# Antibody Fv variants against a Bacillota resolvase

The target was a resolvase protein from Bacillota.

Target sequence: MSSVKFGYMRVSTFDQNLDRQEQQLKEVGCEQIFYEKITGTKRDRPELNRMLEFLRPGDTVIVTDLTRLSCSTKDLLEITELIATKGAHLQSLKES

Starting heavy (HC) and light (LC) chains, each numbered sequentially: VH: QVQLQQSGPELVRPGASVKMSCKASGYKFTFYGIHWVKQRPGQALEWIGMIESLSGYETLNQKFRGKATLNVDKSSNTAYMQLSSLTSEDSAVYYCARLWGAQNYWGQGTTLTVSS VL: DIQMTQSPASLSASVGETVTITCRASENISDYFTWYQQKQGKSPQLLVYNANSLFEGVPSRFSGSGSGTQFSLKINSLQPEDFGGYFCQHEDPYGVTFGGGTKLEVK

The two are predicted to dock like this:
């Protein structure tokens, strides 16, 4: 069974705590971190979708808080269902 | 039961375009991307690209940029590939597939013949 | 771009022999690696996923091994139905690369 820990970060030019967030993900054992660049009006999240596509049963997705996955409740529930359907786990460092 | 059903064979002239389809069933279409693969007779498989079924975001092999365009229609659970400016080098069987680990499913293939 | 070098390109063997087909990746791909069988005129059929996991229904005479850059498919005691094409594949979040293939023919 796979046990890879994937980190996901959303990055922007205004986030002054990026190094700390990345270090938090590395400290909990993320083997690969996907970095999503936030650009204006685009809703494309190719890094999130690539990470989700790549999940195997037993893998864990780790974020510093759930808003890094989505600010929309509907979208977050759908992402959570997708992760579960693939036999993977979601961990938020803030929401535990 | 997961199935990928591809459209029927195509016979086209050089310079034309063709659009082929891949209809998915037996799973939640938006949770898995669709890959497209080319195989000329007696040749190896070539990855063309993939499309994310949820977002419609395409990722193409550099070799096929300008040649292939990928799309999805979520309402019909169908992925599409258009090939443009066809030449005899485009004559091949084209597969759609869901790849990655045990979640590996292939369509039956669509044969494209480009002939004058 | 990751290159997948598959060898041999063709292989002749008799029923009952044991054969090994190899693929080498140009960089470390961990166990994100797949073996397929392909009969002429048919779509690929999954044999081994995650480098060494045998797909459900595939005979136990097939086995995959390797990690990182070197991968092998071993077929013990060949049966008549085992002759045909074999391909390896690497997958990652940004793309897919196939090996050049191996044609396994009856001697």
């Amino acid at each position: 069974m796979s046990s890879v820990k994937f980190g996901y970060m959303r990055v922007s030019t205004f986030d002054q705590n990026l190094d700390r967030q990345e270090q938090q993900l590395k400290e909990v054992g993320c083997e690969q971190i996907f970095y999503e660049k936030i650009t204006g009006t685009k809703r494309d999240r190719p890094e999130l979708n690539r990470m989700l596509e790549f999940l195997r049963p037993g893998d864990t997705v780790i974020v510093t808080d759930l808003t890094r996955l989505s600010c929309s409740t509907k979208d977050l529930l759908e992402i959570t269902e997708l992760i579960a359907t693939k036999g993977a786990h979601l961990q938020s460092l803030k929401e535990s | 039961q997961v199935q990928l059903q591809q459209s029927g064979p195509e016979l086209v002239r050089p310079g034309a375009s063709v659009k082929m389809s891949c209809k998915a069933s037996g799973y939640k279409f938006t949770f898995y991307g669709i890959h497209w693969v080319k195989q000329r007779p007696g040749q190896a498989l070539e990855w063309i690209g993939m499309i994310e079924s949820l977002s419609g975001y395409e990722t193409l092999n550099q070799k096929f940029r300008g040649k292939a365009t990928l799309n999805v229609d979520k309402s019909s659970n169908t992925a599409y590939m258009q090939l443009s400016s066809l030449t005899s080098e485009d004559s091949a069987v084209y597969y759609c597939a869901r790849l990655w680990g045990a979640q590996n499913y292939w369509g039956q293939g669509t044969t494209l013949t480009v002939s004058s | 771009d990751i290159q997948m070098t598959q060898s041999p390109a063709s292989l002749s063997a008799s029923v009952g022999e044991t054969v090994t087909i190899t693929c080498r990746a140009s960089e470390n791909i961990s166990d994100y690696f797949t073996w397929y069988q392909q009969k002429q005129g048919k779509s690929p059929q999954l044999l081994v996923y995650n480098a060494n996991s045998l797909f459900e229904g595939v005979p136990s005479r097939f086995s995959g091994s390797g990690s990182g850059t070197q991968f092998s498919l071993k077929i013990n005691s060949l049966q008549p139905e085992d002759f045909g094409g074999y391909f390896c594949q690497h997958e990652d979040p940004y793309g897919v690369t196939f090996g050049g293939g191996t044609k396994l023919e009856v001697k």

All structures and outcomes here were computed predictions, not measurements.

## HC Ser55Tyr, HC Trp100Leu, LC Asp31Ala and LC Tyr94Leu

This variant behaved in prediction as a severely compromised binder, with no reliable pose. HC Ser55 had only grazed target Asn49, but HC Trp100 had packed against target Glu53 and Phe54. LC Asp31 had formed a salt bridge with target Arg56, and LC Tyr94 a hydrogen bond with target Glu47. Alanine and leucine could supply neither polar interaction, a possible reason for the loss.

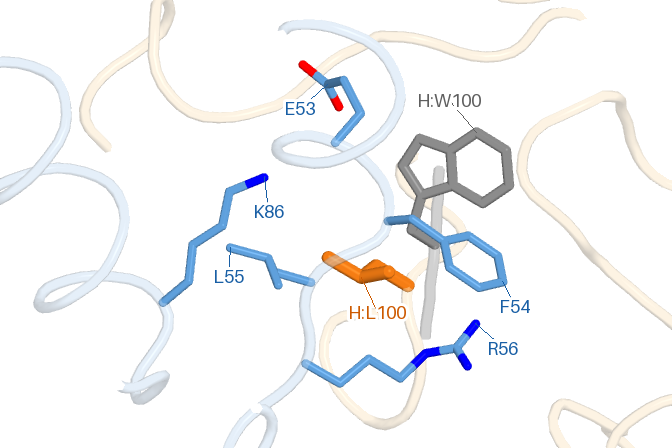
HC Trp100Leu near target Glu53, Phe54 and Arg56, with the old side chain gray, the new one orange and target residues blue. Dashes in these pictures mark polar contacts in a single prediction; some don't hold up in repeat predictions, and the text doesn't count them.

## HC Leu54Phe, HC Tyr57Lys, LC Asn50Thr and LC Tyr94Leu

These substitutions probably made a far worse binder, and the modelled pose was uncertain. HC Leu54 had no steady contact to lose. However, lysine removed the HC Tyr57 ring from target Asp44 and Pro46, while the LC substitutions replaced hydrogen-bond partners of target Arg56 and Glu47.

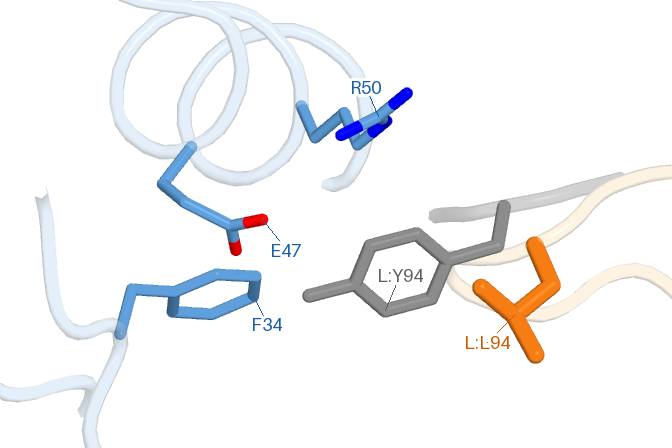
LC Tyr94Leu, laid onto the earlier pose, near target Phe34, Glu47 and Arg50.

## HC Phe31Asn, HC Tyr32Met, HC His35Phe and LC Tyr94Phe

With these substitutions, the binder likely ranked far below the starting design, and it could not be placed confidently. In CDR-H1, HC Phe31 had covered target Glu81, Leu82 and Thr85, HC Tyr32 had rested against target Lys86, and HC His35 had brushed target Glu53. Small, polar asparagine seemed a poor cover for a leucine-centred helix face, although LC Tyr94 also lost its hydroxyl.

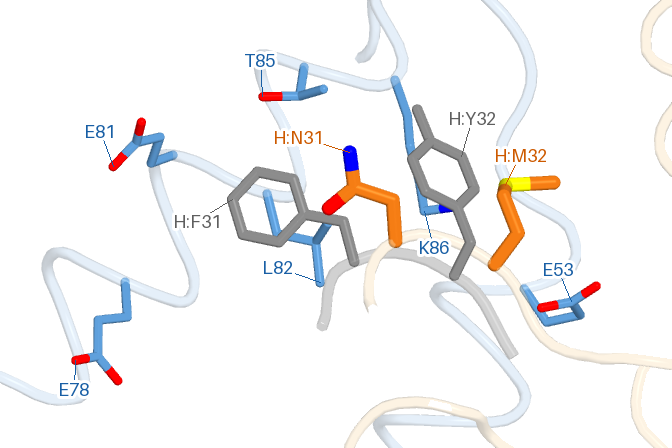
HC Phe31Asn and Tyr32Met near target Glu81, Leu82, Thr85 and Lys86.

## HC Thr59Ser, LC Asp92Asn, LC Pro93Gln and LC Tyr94Leu

Against this variant, the starting design remained by far the better predicted binder. No dependable pose emerged. HC Thr59 had hydrogen-bonded to target Arg50, and LC Asp92 had skimmed target Phe54. LC Pro93 had nestled against target Phe34, Arg50 and Phe54, so replacing it and its tyrosine neighbour may have loosened CDR-L3.

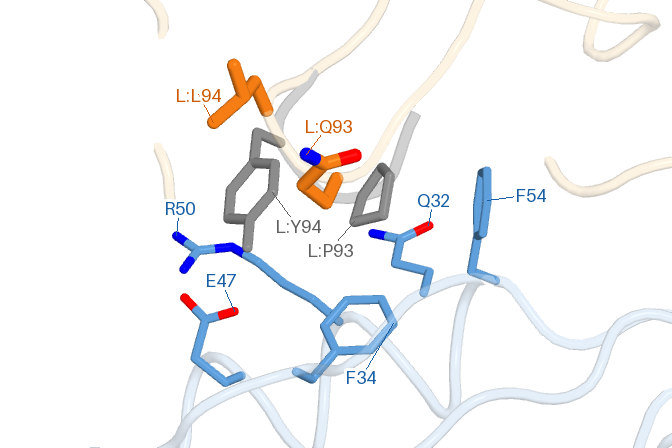
LC Pro93Gln and Tyr94Leu, laid onto the earlier pose, near target Phe34, Glu47, Arg50 and Phe54.

## HC Tyr32Phe, HC Gly33Lys and LC Asn50Asp

This mutant looked like a large step backward in the model, with no trustworthy pose. Phenylalanine kept the ring that had met target Lys86, while aspartate altered the LC partner of target Arg56. The HC Gly33 backbone had hydrogen-bonded to target Glu53, and so close an approach may have left no room for lysine, despite its favorable charge.

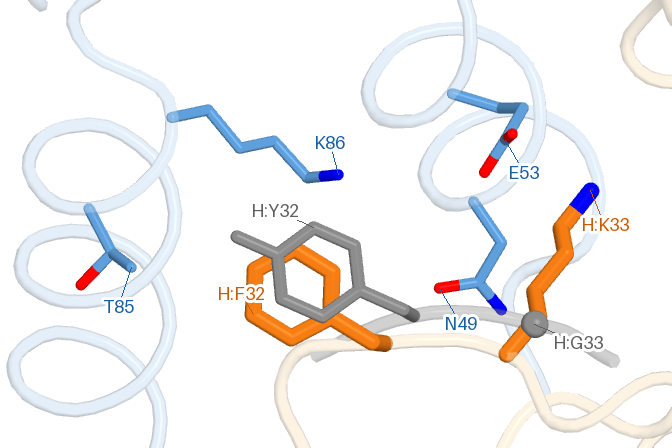
HC Tyr32Phe and Gly33Lys near target Glu53, Thr85 and Lys86.

## HC Trp100Gln

When HC Trp100Gln was applied, predicted binding went up. In CDR-H3, tryptophan had packed against target Glu53 and Phe54, whereas glutamine hydrogen-bonded to the backbone of target Glu53 and Leu55. A slim amide apparently suited the exposed backbone at this helix end better than a bulky ring. HC Phe31 also gained a backbone hydrogen bond to target Lys86, while LC Pro93 lost its packing against target Arg50. This became the best design so far.

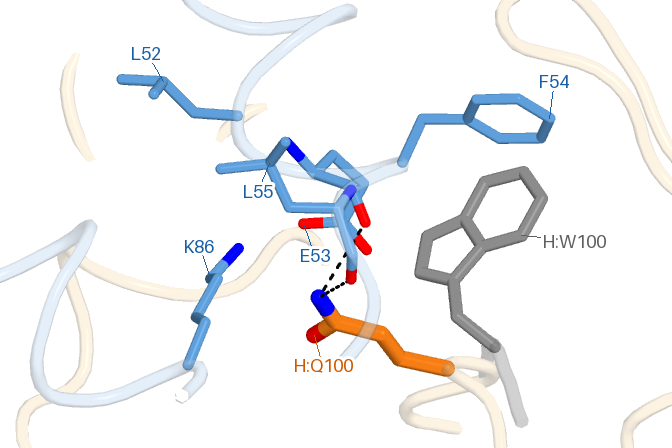
HC Trp100Gln near target Glu53, Phe54 and Leu55.

## HC Leu54Phe, Ser55Gly, Tyr57Phe and Gly101Thr

This variant behaved as an improved binder in prediction, and all its substitutions were carried forward. HC Thr101 packed against target Arg56, where glycine had made no steady contact. In CDR-H2, HC Phe54 just reached target Asp75 and Glu78, HC Phe57 retained the contact with target Pro46, and HC Gly55 gave up a faint touch on target Asn49.

The added packing may have outweighed contacts lost between HC Met50 and target Glu53 and between LC Tyr94 and target Glu47, but no substitution could be credited alone.

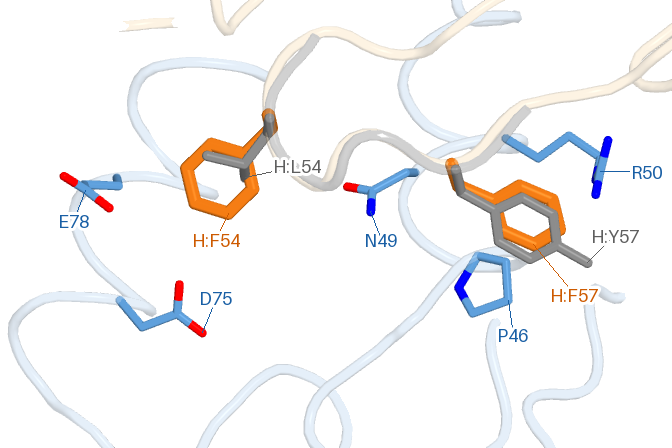
HC Tyr57Phe and Leu54Phe near target Pro46, Arg50, Asp75 and Glu78.

## HC Tyr32Phe, Glu52Met and Gly56Asp

These substitutions probably gave a better binder, which became the best design so far. HC Phe32 kept the contact with target Lys86 and added Thr85. HC Met52 traded glutamate's hydrogen bond to target Asn49 for light contacts there and with target Glu53, Leu82 and Lys86. HC Asp56 made no steady contact.

Elsewhere, HC His35 gained a hydrogen bond to target Glu53, and HC Phe54 packed against target Leu52 and Glu78. Removing a negative charge near target Glu53 may have allowed a closer fit, though that was not tested separately.

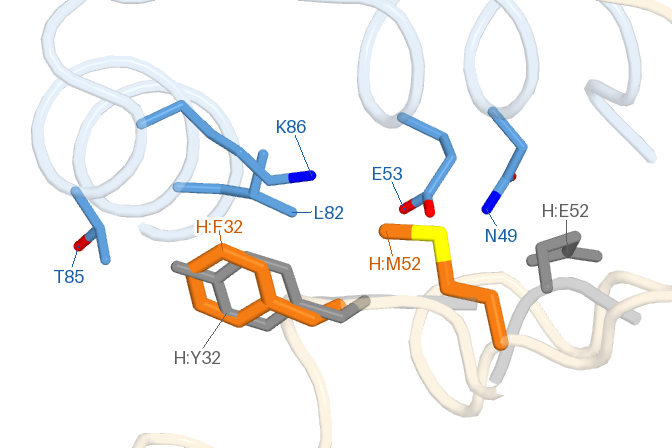
HC Tyr32Phe and Glu52Met near target Asn49, Glu53, Thr85 and Lys86.

## HC Phe31Trp

With HC Phe31Trp, the binder likely ranked alongside the best design so far, and phenylalanine was retained. Tryptophan covered the same target Glu78, Glu81, Leu82 and Thr85 and added a hydrogen bond to Glu78, but HC Thr101 lost contact with target Pro57. The helix face seemed to accept either ring.

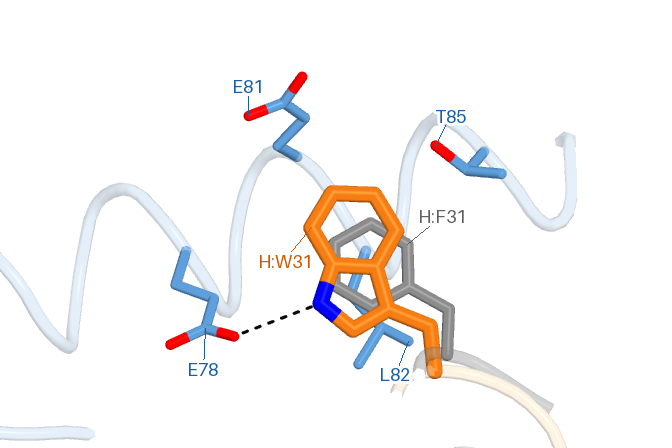
HC Phe31Trp near target Glu78, Glu81, Leu82 and Thr85.

## HC Phe32Leu, LC Asn50Ser, LC Pro93Asp and LC Tyr94Trp

The best design so far was predicted to bind far better than this variant, whose pose was unresolved. The substitutions removed the HC ring beside target Thr85 and Lys86, shortened the LC partner of target Arg56 and enlarged the ring against target Arg50. Charged aspartate also seemed ill suited to the LC Pro93 site against target Phe34 and Phe54.

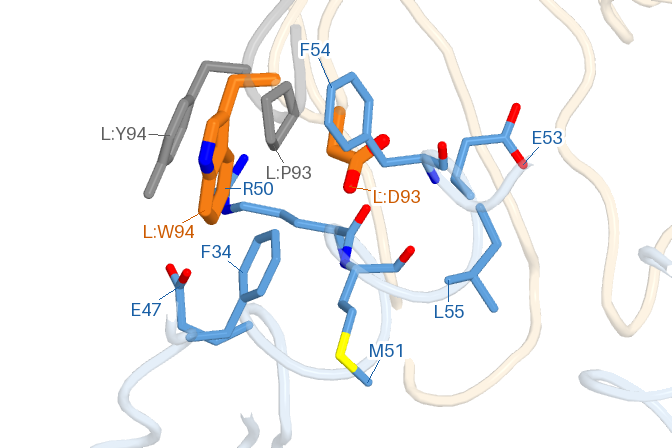
LC Pro93Asp and Tyr94Trp, laid onto the earlier pose, near target Phe34, Arg50 and Phe54.

## HC Phe31Tyr, HC Phe54Met and LC Asp31Glu

This mutant looked like a step backward in predicted binding. HC Tyr31 kept its packing and added a hydrogen bond to target Glu81. HC Met54 still met target Glu78, Ile79 and Leu82, but lost the packing against Leu52 and the backbone hydrogen bond to Asn49.

LC Glu31 lay against target Met1 instead of forming a salt bridge with Arg56, and LC Asn50 stopped packing against that arginine. Keeping the charge was apparently not enough when the side chain grew longer.

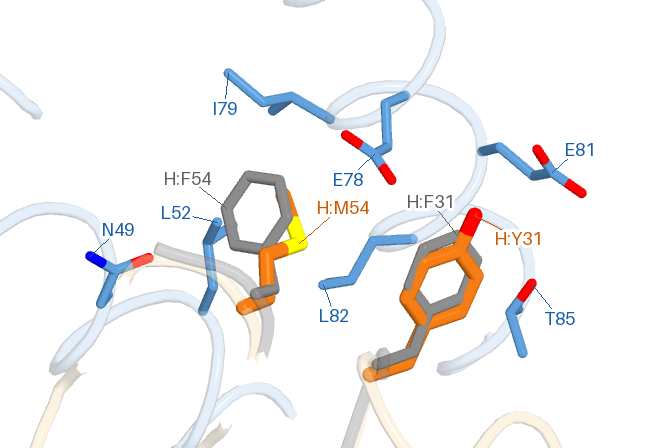
HC Phe31Tyr and Phe54Met near target Leu52, Glu78, Glu81 and Leu82.

## HC Gly33Asp, HC Thr59His and LC Asp92Glu

When these substitutions were applied, predicted binding fell sharply and the pose shifted. HC Asp33 formed a salt bridge with target Arg50 in place of the backbone hydrogen bond to Glu53. HC His59 lost threonine's hydrogen bond to target Arg50, and LC Glu92 had no steady contact. HC Phe31 and Phe32 both lost their hold on target Lys86, suggesting that the new bridge came at the cost of the wider fit.

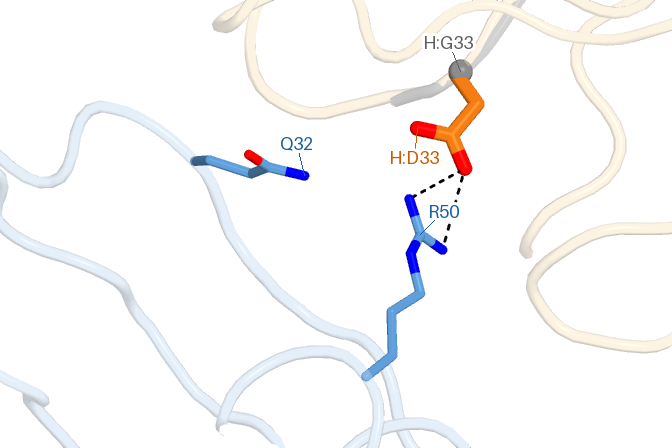
HC Gly33Asp near target Gln32 and Arg50, with the old binder laid onto the new pose.

## HC Phe31Trp, Gly33Ile and Phe54Met

This variant behaved in the model as a badly compromised binder, without a credible pose. HC Trp31 had been neutral alone, and HC Met54 had appeared in a weaker variant that still docked. Suspicion therefore fell on branched isoleucine crowding the backbone approach to target Glu53.

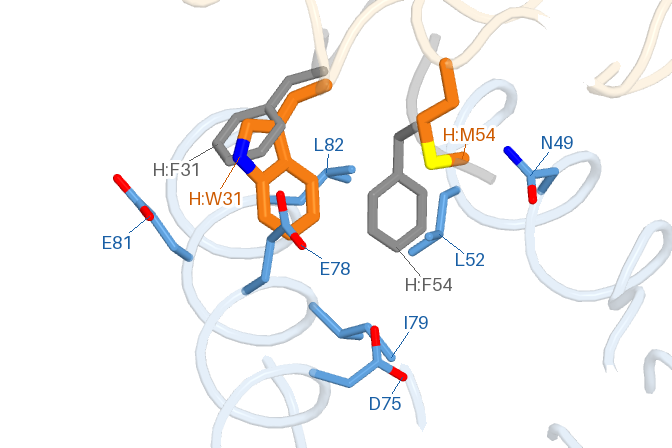
HC Phe31Trp and Phe54Met, laid onto the earlier pose, near target Leu52, Glu78 and Leu82.

## HC Met52Thr, HC Gly55Tyr, HC Phe57Lys and LC Tyr32Met

These substitutions probably produced a much worse binder. HC Thr52 hydrogen-bonded to target Asn49, HC Tyr55 packed against target Leu48 and Asn49, and CDR-L3 gained contacts. However, HC Lys57 merely grazed target Asn49, where phenylalanine had covered Pro46, Asn49 and Arg50. LC Met32 kept target Arg56 but lost Phe54.

HC His35 also lost its hydrogen bond to target Glu53, and HC Phe54 its contact with target Leu52. The new contacts apparently could not replace the old ones.

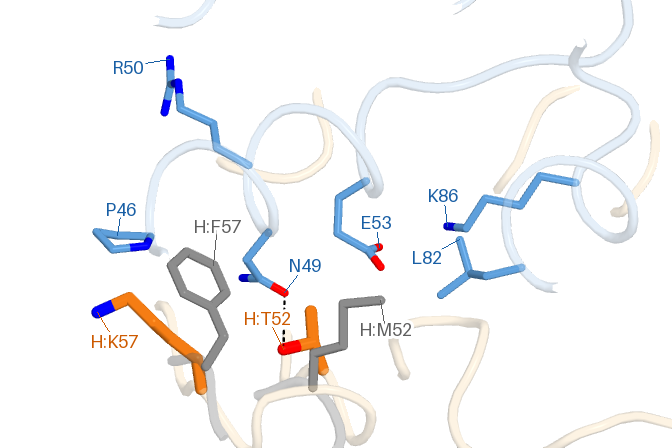
HC Met52Thr and Phe57Lys near target Pro46, Asn49, Arg50 and Glu53.

## HC Phe31Tyr, HC Gly33Arg, HC Phe54Lys and LC Tyr94Phe

With these substitutions, the binder likely ranked far below the best design so far, and no convincing pose was found. The rings at HC 31 and LC 94 were conserved, but arginine added bulk beside target Glu53. Lysine also put a charge where HC Phe54 had met hydrophobic target Leu52, Ile79 and Leu82. Either could have disrupted the fit.

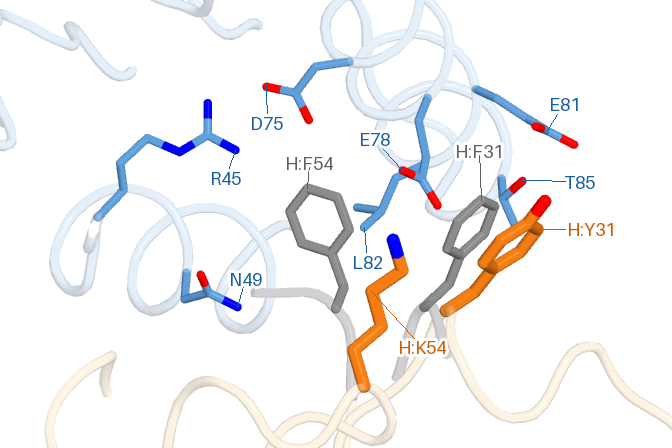
HC Phe31Tyr and Phe54Lys, laid onto the earlier pose, near target Asn49, Glu78 and Leu82.

## HC Phe57Tyr

With HC Phe57Tyr, the best design so far was roughly matched as a predicted binder, and it was kept. Tyrosine preserved the packing against target Pro46, Asn49 and Arg50 and added a hydrogen bond to Arg50. The hydroxyl seemed dispensable, perhaps because water could satisfy that arginine equally well.

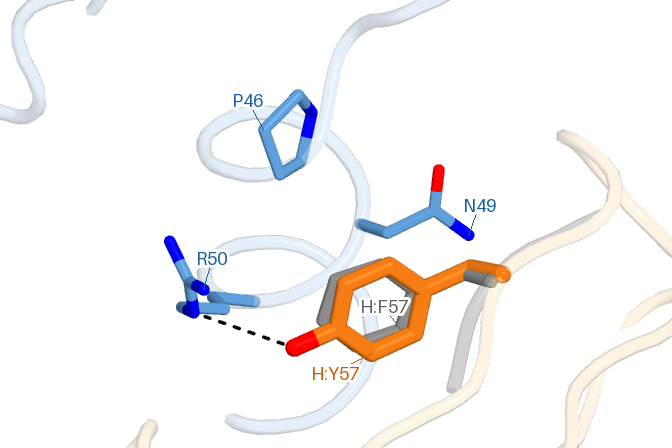
HC Phe57Tyr near target Pro46, Asn49 and Arg50.

## The final design and the target's preferences

The best design overall carried HC Tyr32Phe, Glu52Met, Leu54Phe, Ser55Gly, Gly56Asp, Tyr57Phe, Trp100Gln and Gly101Thr, with the LC unchanged. It was predicted to bind far better than the starting design, with a confidently modelled interface.

Final sequences: VH: QVQLQQSGPELVRPGASVKMSCKASGYKFTFFGIHWVKQRPGQALEWIGMIMSFGDFETLNQKFRGKATLNVDKSSNTAYMQLSSLTSEDSAVYYCARLQTAQNYWGQGTTLTVSS VL: DIQMTQSPASLSASVGETVTITCRASENISDYFTWYQQKQGKSPQLLVYNANSLFEGVPSRFSGSGSGTQFSLKINSLQPEDFGGYFCQHEDPYGVTFGGGTKLEVK

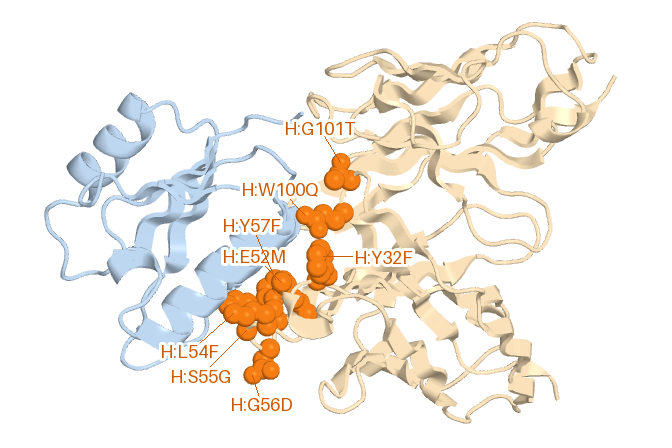
The final complex, with the target pale blue, the binder pale orange and side chains that differ from the start as orange spheres.

The predictions favored aromatic rings at HC 31, 32 and 54 along the target helix spanning Glu78 to Lys86, and at HC 57 against target Pro46 and Arg50. Extra hydrogen bonds from the rings at HC 31 or 57 brought no clear gain. The best-isolated improvement was glutamine at HC 100, reaching the backbone of target Leu55.

The favored polar pairings were HC Lys28 with target Glu81, HC Gly33 and His35 with target Glu53, HC Thr59 with target Arg50, and LC Asp31 and Asn50 with target Arg56. HC Thr101 packed against target Arg56 and Pro57, LC Tyr32 and Pro93 against target Phe54, and LC Tyr94 against target Arg50.

The predictions argued against any side chain at HC 33, lysine at HC 54 or 57, and replacing LC Asp31, Asn50, Pro93 or Tyr94. Each was tried only alongside other substitutions, so these cautions remained inferences.